User: The target is an Endozoicomonas type II toxin-antitoxin RelE/ParE family toxin: MKVRLSVAARDDYRKIATYLDEHCPAVTDRILDTLKFNLDRLQDHPMAGNKVGRYRKIQVVGTPYVMYYLLTTSELLVVRIFHEKQKR

The starting nanobody, numbered sequentially, is: EVQLVESGGGLVQAGGSLRLSCAASGRTDDLERQGWFRQAPGKERTFVARIRLEENRKYYADSVKGRFTISRDNAKNTVYLQMNSLKPEDTAIYYCAAGLLGEDYILSKYWGQGTQVTVSS

In silico complex, binder last:
């Protein structure tokens, strides 16, 4: 299944990377590598996330982040990447 | 594919300086960051410096702040590491790294082959 990042999800990614670089730049690559690993696993297991309305929600294992995504017949679209303690 | 070519490593006495270069080529449209890591014998590869391309912001490991400066020539897709006041503990293989972010799922990271820096006491 083809995985894509929405404009909003790419912006979320950049905000996360910037926050990590500003506070603890030595950690940034580990978190981003873990995000990549979880996206690759989700490509193979697209239904692993819990249904939330028309979205699915999945924890990025090994990080404090959660991904929200949509499935079509051929694509997985990551729509947002939030910190697990964000309200909304 | 992105190819990264490092140069500028060598042997230098403590207190000396070196300048490393890393040229990126290939599919560079989605480059999001370039930077440097180093690996001392028997140790894990560790972060040294990074430049975020869109924001033009630079970040350093605490151990090199004030001594190392990262810079970039955007026209050449080349990043530099100016290393001043070198210490024996800076001895390592220095690796260039680049990360991509694009509309298609492109979170790939690429590494150079590494260049040896040896600082004698």
């Amino acid at each position: 299944m083809k995985v894509r990042l929405s404009v909003a999800a790419r912006d979320d990614y950049r905000k996360i990377a910037t926050y990590l670089d500003e506070h603890c730049p030595a950690v940034t690559d580990r978190i981003l590598d873990t995000l990549k690993f979880n996206l690759d696993r989700l490509q193979d297991h697209p239904m692993a996330g819990n249904k939330v309305g028309r979205y699915r929600k999945i924890q990025v294992v090994g990080t404090p982040y959660v991904m929200y995504y949509l499935l079509t017949t051929s694509e997985l679209l990551v729509v947002r990447i939030f910190h697990e303690k964000q309200k909304r | 594919e992105v190819q990264l070519v490092e140069s500028g490593g060598g042997l230098v006495q403590a207190g000396g300086s070196l300048r490393l270069s890393c040229a990126a080529s290939g599919r560079t449209d989605d480059l999001e960051r370039q930077g440097w890591f180093r690996q001392a014998p028997g140790k894990e590869r560790t972060f040294v410096a990074r430049i975020r391309l869109e924001e033009n912001r630079k970040y350093y490991a605490d151990s090199v702040k004030g001594r190392f400066t990262i810079s970039r020539d955007n026209a050449k897709n080349t990043v530099y590491l100016q290393m001043n006041s070198l210490k024996p503990e800076d001895t390592a293989i220095y690796y260039c790294a680049a990360g991509l972010l694009g509309e298609d799922y492109i979170l790939s990271k690429y590494w150079g082959q590494g260049t040896q820096v040896t600082v004698s006491s």

Where do they meet?

Reply: The nanobody's CDR3 loop lies by a target strand (Val3 to Leu5) and neighboring helices, while CDR2 faces an acidic helical patch (Asp21, Glu22, Asp29). All structures and effects here are computed predictions of the interface, not measurements. Replacements are always in the nanobody, and the residues they contact are the target's.

User: Arg50 pairs with target Asp21 and Asp29; Tyr105 touches Val3, Leu39 and Asp40. Is arginine 50 to isoleucine with tyrosine 105 to tryptophan a gain in affinity?

Reply: No, predicted affinity falls sharply. Ile50 has no steady contact, and Trp105 rests against Arg10 instead. Losing a positive charge at the acidic patch probably contributes.

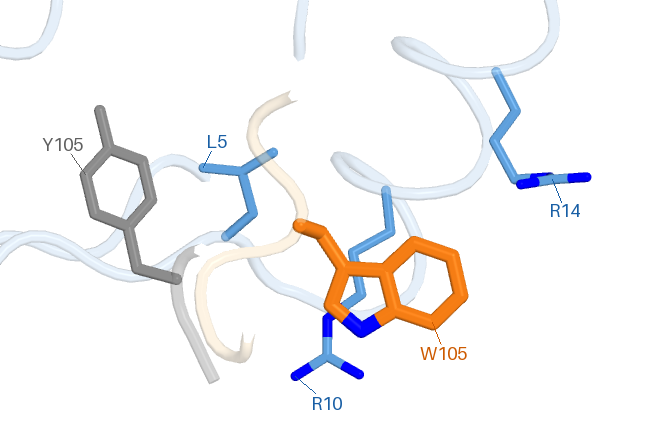
Tyrosine 105 to tryptophan near target Leu5, Arg10 and Arg14, with old side chains gray, new ones orange and target residues blue. These views use one predicted model apiece and draw its polar contacts as dashes; the discussion ignores those that don't recur across predictions.

User: Arg57 pairs with target Glu22. Should arginine 57 to tyrosine, with arginine 50 to glutamate at the aspartate pair, count as gaining binding?

Reply: No, the predicted loss is large, and no reliable pose emerges. Glutamate plausibly repels the acidic patch.

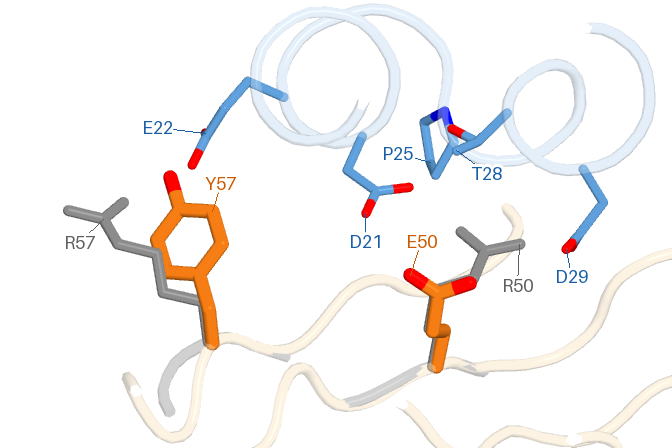
Arginine 50 to glutamate and arginine 57 to tyrosine, overlaid on the earlier pose near target Asp21, Glu22 and Asp29.

User: Arg57 meets target Glu22, Leu101 lies against Arg10, Tyr13 and Arg14, and Gly102 grazes Arg10. Rate arginine 57 to histidine, leucine 101 to phenylalanine and glycine 102 to arginine: helps, hurts or neutral?

Reply: It hurts predicted binding. Phe101 reaches Leu5, Arg10 and Tyr13, but His57 and Arg102 find no steady partner. Lost salt bridges, including nanobody Glu54's to Arg14, may explain it.

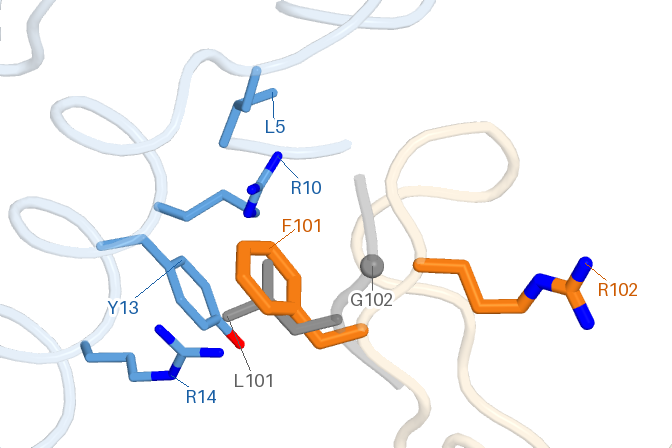
Leucine 101 to phenylalanine and glycine 102 to arginine near target Leu5, Arg10, Tyr13 and Arg14.

User: Tyr105 bonds to target Val3 and Asp40; Ser108 brushes Lys36. How does tyrosine 105 to aspartate with serine 108 to leucine change affinity?

Reply: It probably lowers it greatly, by the prediction. Leu108 still only brushes Lys36, and Asp105 seems to surrender the tyrosine's contacts without replacing them.

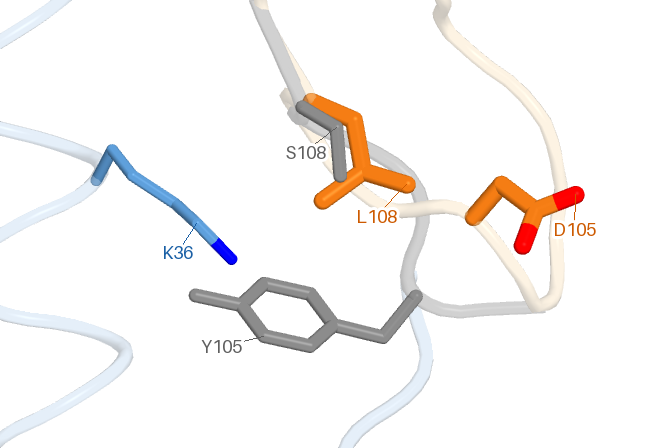
Tyrosine 105 to aspartate and serine 108 to leucine near target Lys36.

User: Arg52 contacts target Ala17, Thr18 and Asp21, Gly102 grazes Arg10, and Tyr105 holds Val3 and Asp40. Do arginine 52 to tyrosine, glycine 102 to serine and tyrosine 105 to glycine weaken the hold?

Reply: No, the predicted hold becomes firmer, and this becomes the parent sequence. Tyr52 hydrogen-bonds to Asp21, Ser102 still grazes Arg10, and Gly105 forms a backbone-to-backbone bond with Leu5. Glycine may let the loop settle against the strand, though no replacement can be credited alone.

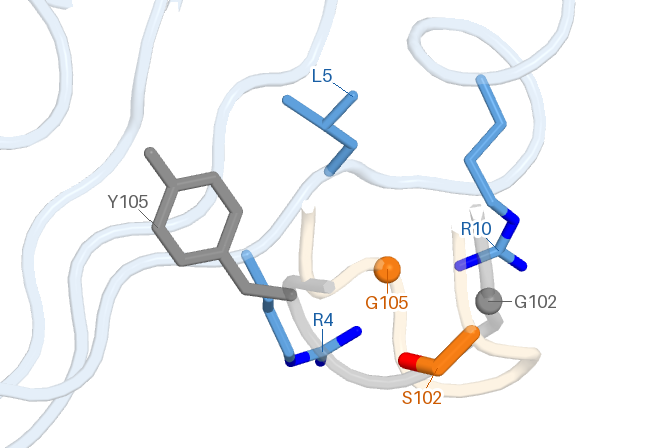
Tyrosine 105 to glycine and glycine 102 to serine near target Arg4, Leu5 and Arg10.

User: Tyr59 rests on target Asp21 and Glu22; Gly105 bonds to Leu5. Does tyrosine 59 to lysine with glycine 105 to serine raise affinity?

Reply: No, predicted affinity drops steeply. Lys59 bonds to Asp21's backbone and touches Pro25, but Ser105 loses the Leu5 bond. Even a small side chain may disturb that pairing.

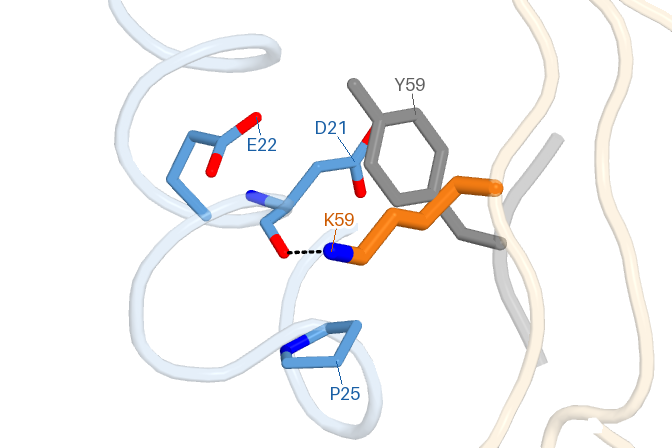
Tyrosine 59 to lysine near target Asp21, Glu22 and Pro25.

User: Tyr52 and Tyr59 both lie on target Asp21. Is tyrosine 52 to serine with tyrosine 59 to arginine a gain-of-binding design?

Reply: No, it is predicted to lose binding. Arg59 contacts Asp21 and Pro25, while Ser52 holds nothing steadily. The rings probably supply packing that added charge cannot replace.

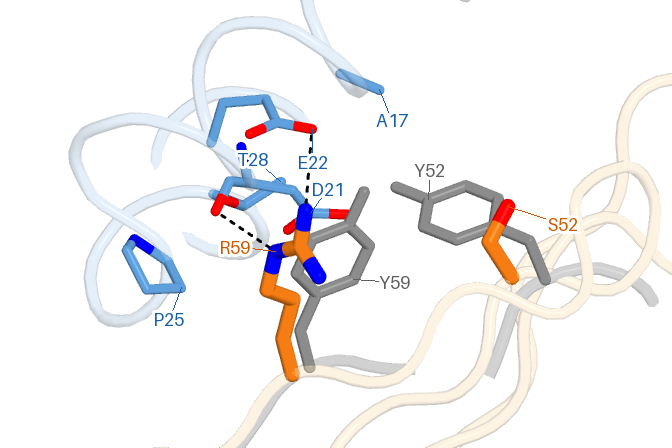
Tyrosine 59 to arginine and tyrosine 52 to serine near target Ala17, Asp21, Glu22 and Pro25.

User: Gln34 has no steady contact, and Glu103's backbone bonds to target Arg10. How would you rate glutamine 34 to valine with glutamate 103 to serine?

Reply: It helps predicted binding, and both replacements enter the parent sequence. Ser103 keeps the backbone bond and Val34 has no steady partner, so contacts do not explain the gain.

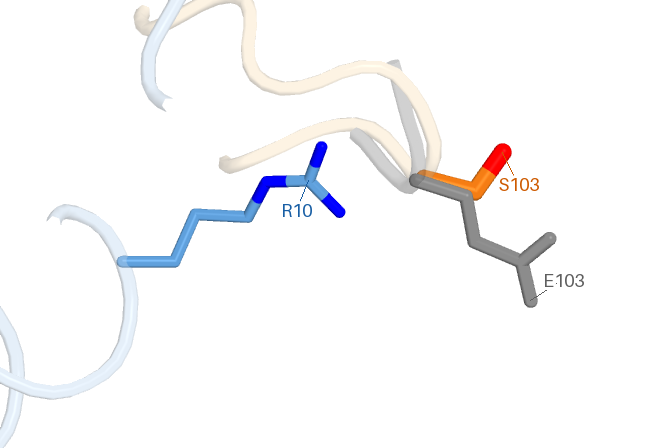
Glutamate 103 to serine near target Arg10.

User: Neither Leu31 nor Gly99 steadily touches the target. What does leucine 31 to isoleucine with glycine 99 to arginine do to affinity?

Reply: It probably raises it, by the prediction, and the parent sequence takes both. Ile31 remains without steady contact. Arg99 forms salt bridges with Asp29 and Asp33 and lies along Leu32, while nanobody Lys109 releases Asp29. Filling this acidic spot with a long, positive side chain is the likely benefit.

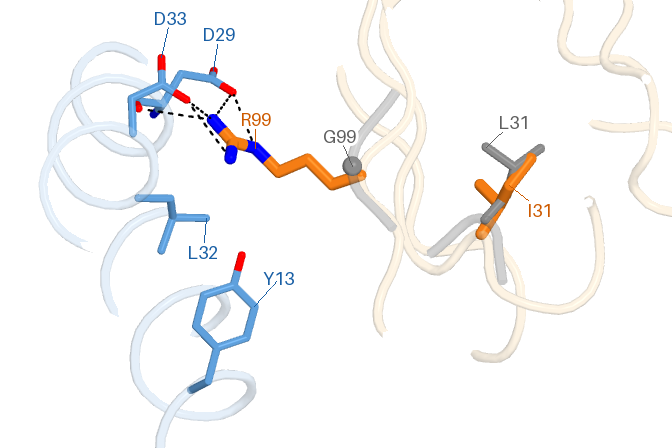
Glycine 99 to arginine and leucine 31 to isoleucine near target Tyr13, Asp29, Leu32 and Asp33.

User: Gly105 bonds to target Leu5; Leu107 sits against Leu5 and Tyr13. Does glycine 105 to arginine with leucine 107 to proline loosen the grip?

Reply: Yes, the predicted grip is much weaker. Arg105 only skims Val3, Leu5 and Gln43, and Pro107 keeps just Tyr13. Nanobody Asp104 takes over the Leu5 backbone bond, suggesting a rearranged loop.

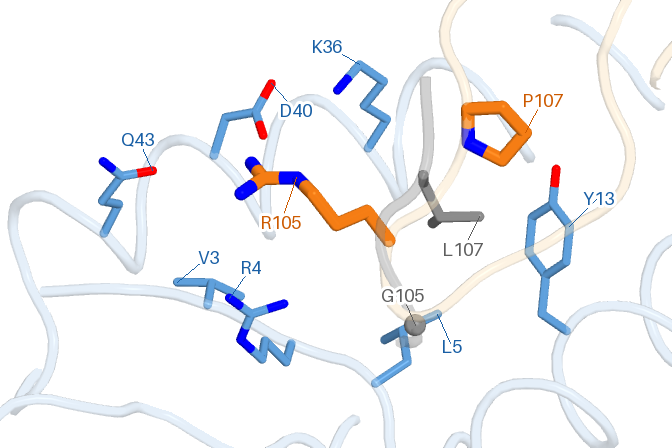
Leucine 107 to proline and glycine 105 to arginine near target Val3, Leu5, Tyr13 and Gln43.

User: Arg99 bridges target Asp29 and Asp33; Gly105 pairs with Leu5. Does arginine 99 to phenylalanine with glycine 105 to asparagine improve affinity?

Reply: No, predicted affinity is far lower. Phe99 scarcely reaches Asp29 and Asn105 has no steady contact, so two likely anchors disappear together.

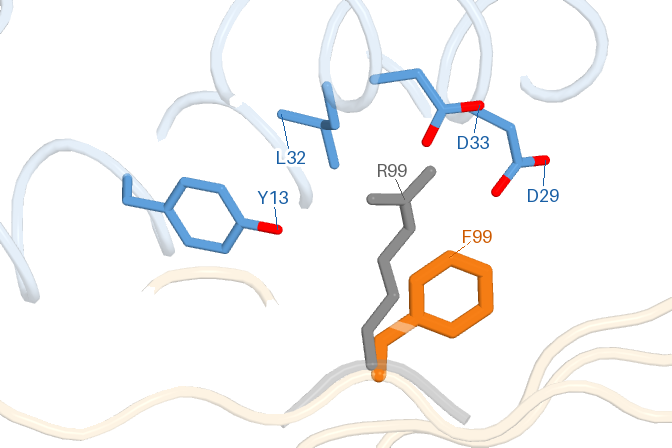
Arginine 99 to phenylalanine near target Tyr13, Asp29, Leu32 and Asp33.

User: Tyr59 contacts target Asp21 and Glu22; Leu107 contacts Leu5 and Tyr13. Should tyrosine 59 to leucine with leucine 107 to arginine count as a gain?

Reply: No, it loses predicted binding, and the pose shifts. Leu59 touches Glu22 without the hydrogen bond, and Arg107 merely grazes Tyr13 and Lys36. A charge probably suits that hydrophobic spot poorly.

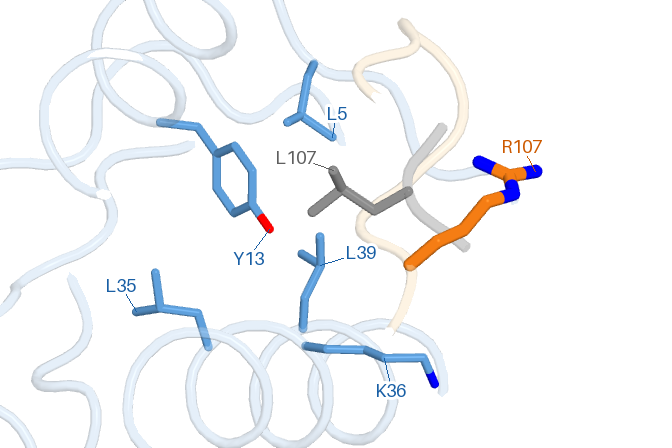
Leucine 107 to arginine near target Leu5, Tyr13, Lys36 and Leu39.

User: Leu101 rests on target Arg10, and Ile106 on Arg4. Is leucine 101 to isoleucine with isoleucine 106 to leucine helpful, harmful or neutral?

Reply: About neutral in the prediction, so the parent sequence stays. Ile101 adds Tyr13 and Arg14, and Leu106 keeps Arg4. These similar side chains seem to do similar work.

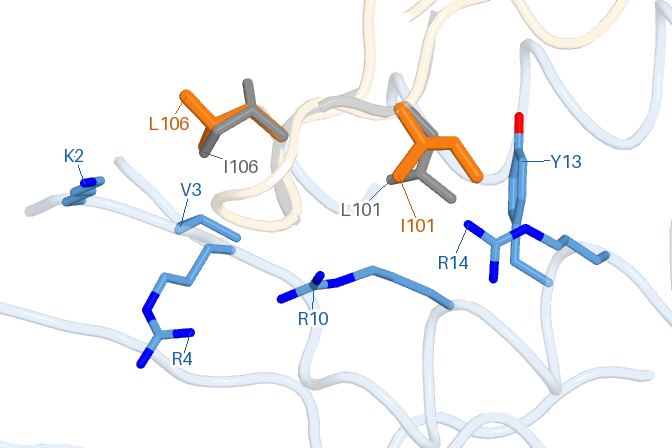
Leucine 101 to isoleucine and isoleucine 106 to leucine near target Arg4, Arg10, Tyr13 and Arg14.

User: Arg99 pairs with target Asp29 and Asp33; Ser102 brushes Arg10. How does arginine 99 to tyrosine with serine 102 to arginine affect affinity?

Reply: It probably lowers it, by the prediction. Tyr99 hydrogen-bonds to Asp29, and Arg102 still only brushes Arg10. A neutral hydroxyl seems a poor substitute for the salt bridges.

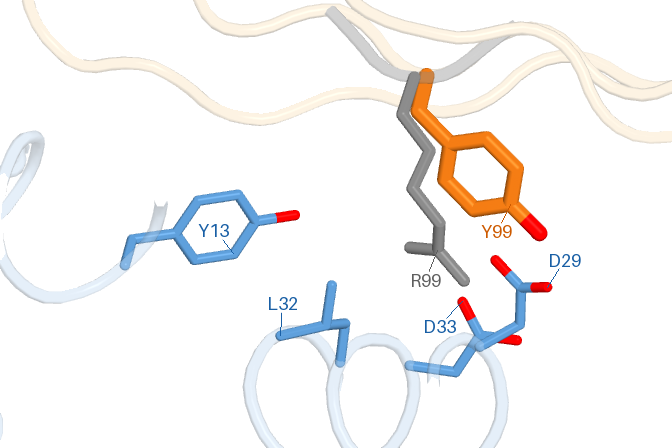
Arginine 99 to tyrosine near target Tyr13, Asp29, Leu32 and Asp33.

User: Arg33 bonds to target Tyr13, Arg50 to Asp21 and Asp29, and Arg57 to Thr18. Do arginine 33 to aspartate, arginine 50 to tyrosine and arginine 57 to threonine reduce the hold?

Reply: Yes, the predicted hold is greatly reduced, and the pose moves. The new aspartate and threonine lack steady contacts, and Tyr50 hardly meets Asp21. Removing so much positive charge likely undermines attraction to the acidic surface.

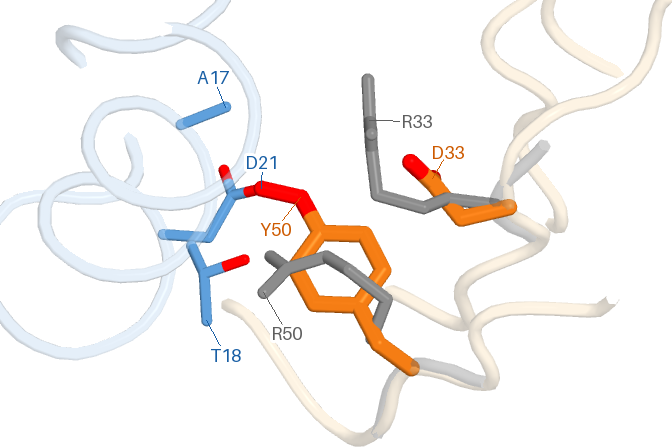
Arginine 50 to tyrosine and arginine 33 to aspartate near target Ala17, Thr18 and Asp21.

User: Arg50 bridges target Asp21 and Asp29, Tyr52 bonds to Ala17, Thr18 and Asp21, and Gly105 to Leu5. Do arginine 50 to tyrosine, tyrosine 52 to arginine and glycine 105 to serine gain affinity?

Reply: No, predicted affinity falls. Tyr50 contacts Thr28 and Asp29's backbone, Arg52 bonds to Thr18 and Asp21, and Ser105 loses Leu5. The relocated charge apparently cannot offset the losses.

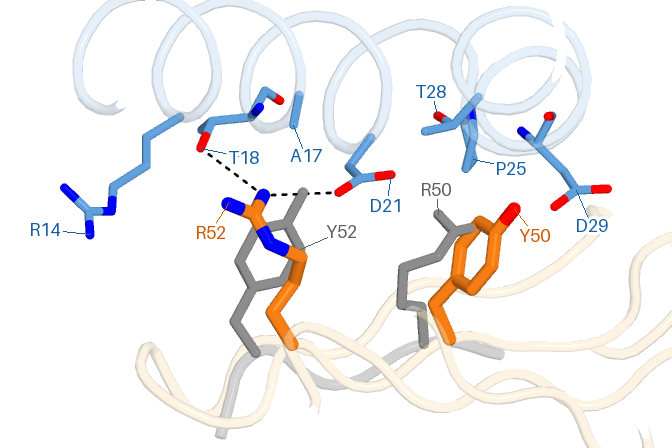
Arginine 50 to tyrosine and tyrosine 52 to arginine near target Thr18, Asp21, Thr28 and Asp29.

User: Gly105 and Leu107 both contact target Leu5. Is glycine 105 to glutamate with leucine 107 to valine a gain-of-binding design?

Reply: No, it loses much of its predicted binding. Glu105 has no steady partner, and Val107 touches Tyr13, Leu32 and Lys36 instead of Leu5. The loop probably sits less well against the strand.

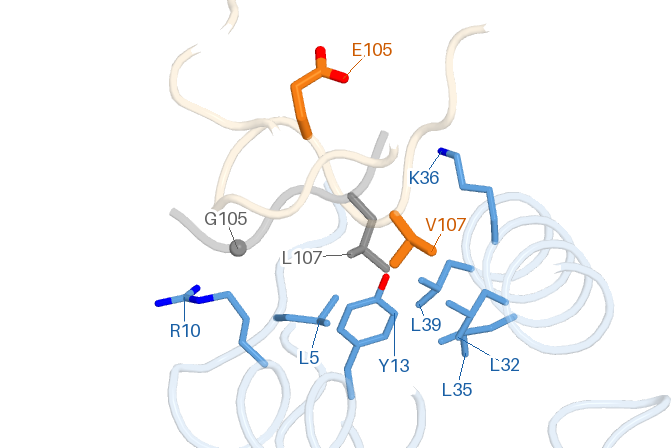
Leucine 107 to valine and glycine 105 to glutamate near target Leu5, Tyr13, Leu32 and Lys36.

User: Which design is best overall?

Reply: The parent sequence carrying Ile31, Val34, Tyr52, Arg99, Ser102, Ser103 and Gly105 has a confidently modelled interface and far better predicted binding than the start: EVQLVESGGGLVQAGGSLRLSCAASGRTDDIERVGWFRQAPGKERTFVARIYLEENRKYYADSVKGRFTISRDNAKNTVYLQMNSLKPEDTAIYYCAARLLSSDGILSKYWGQGTQVTVSS

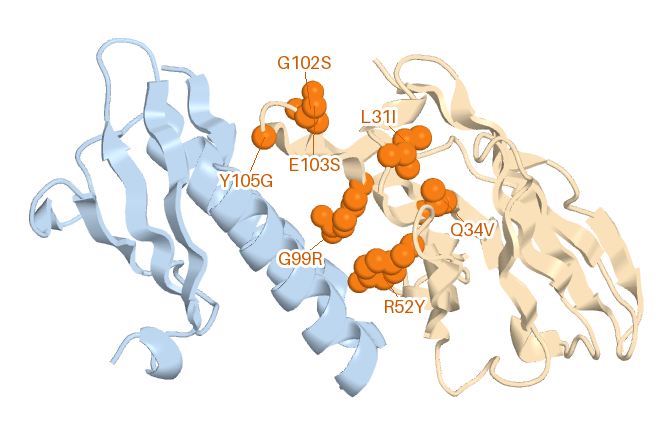
The final complex, with the target pale blue, the nanobody pale orange and changed side chains as orange spheres.

User: What does this target want from a binder?

Reply: The predictions favor arginines at nanobody positions 50 and 99, facing target Asp21, Asp29 and Asp33, with tyrosines at 52 and 59 covering Asp21 and Glu22. Nanobody Arg33 and Arg57 add hydrogen bonds to target Tyr13 and Thr18. In CDR3, they favor glycine at 105 for backbone pairing with target Leu5, leucine at 107 against Leu5 and Tyr13, and leucine or isoleucine at 101 and 106.

They disfavor stripping positive charge from 50 or 99, giving Gly105 a side chain, or putting charge or proline at 107. Because replacements come in groups, each single-position preference remains an inference.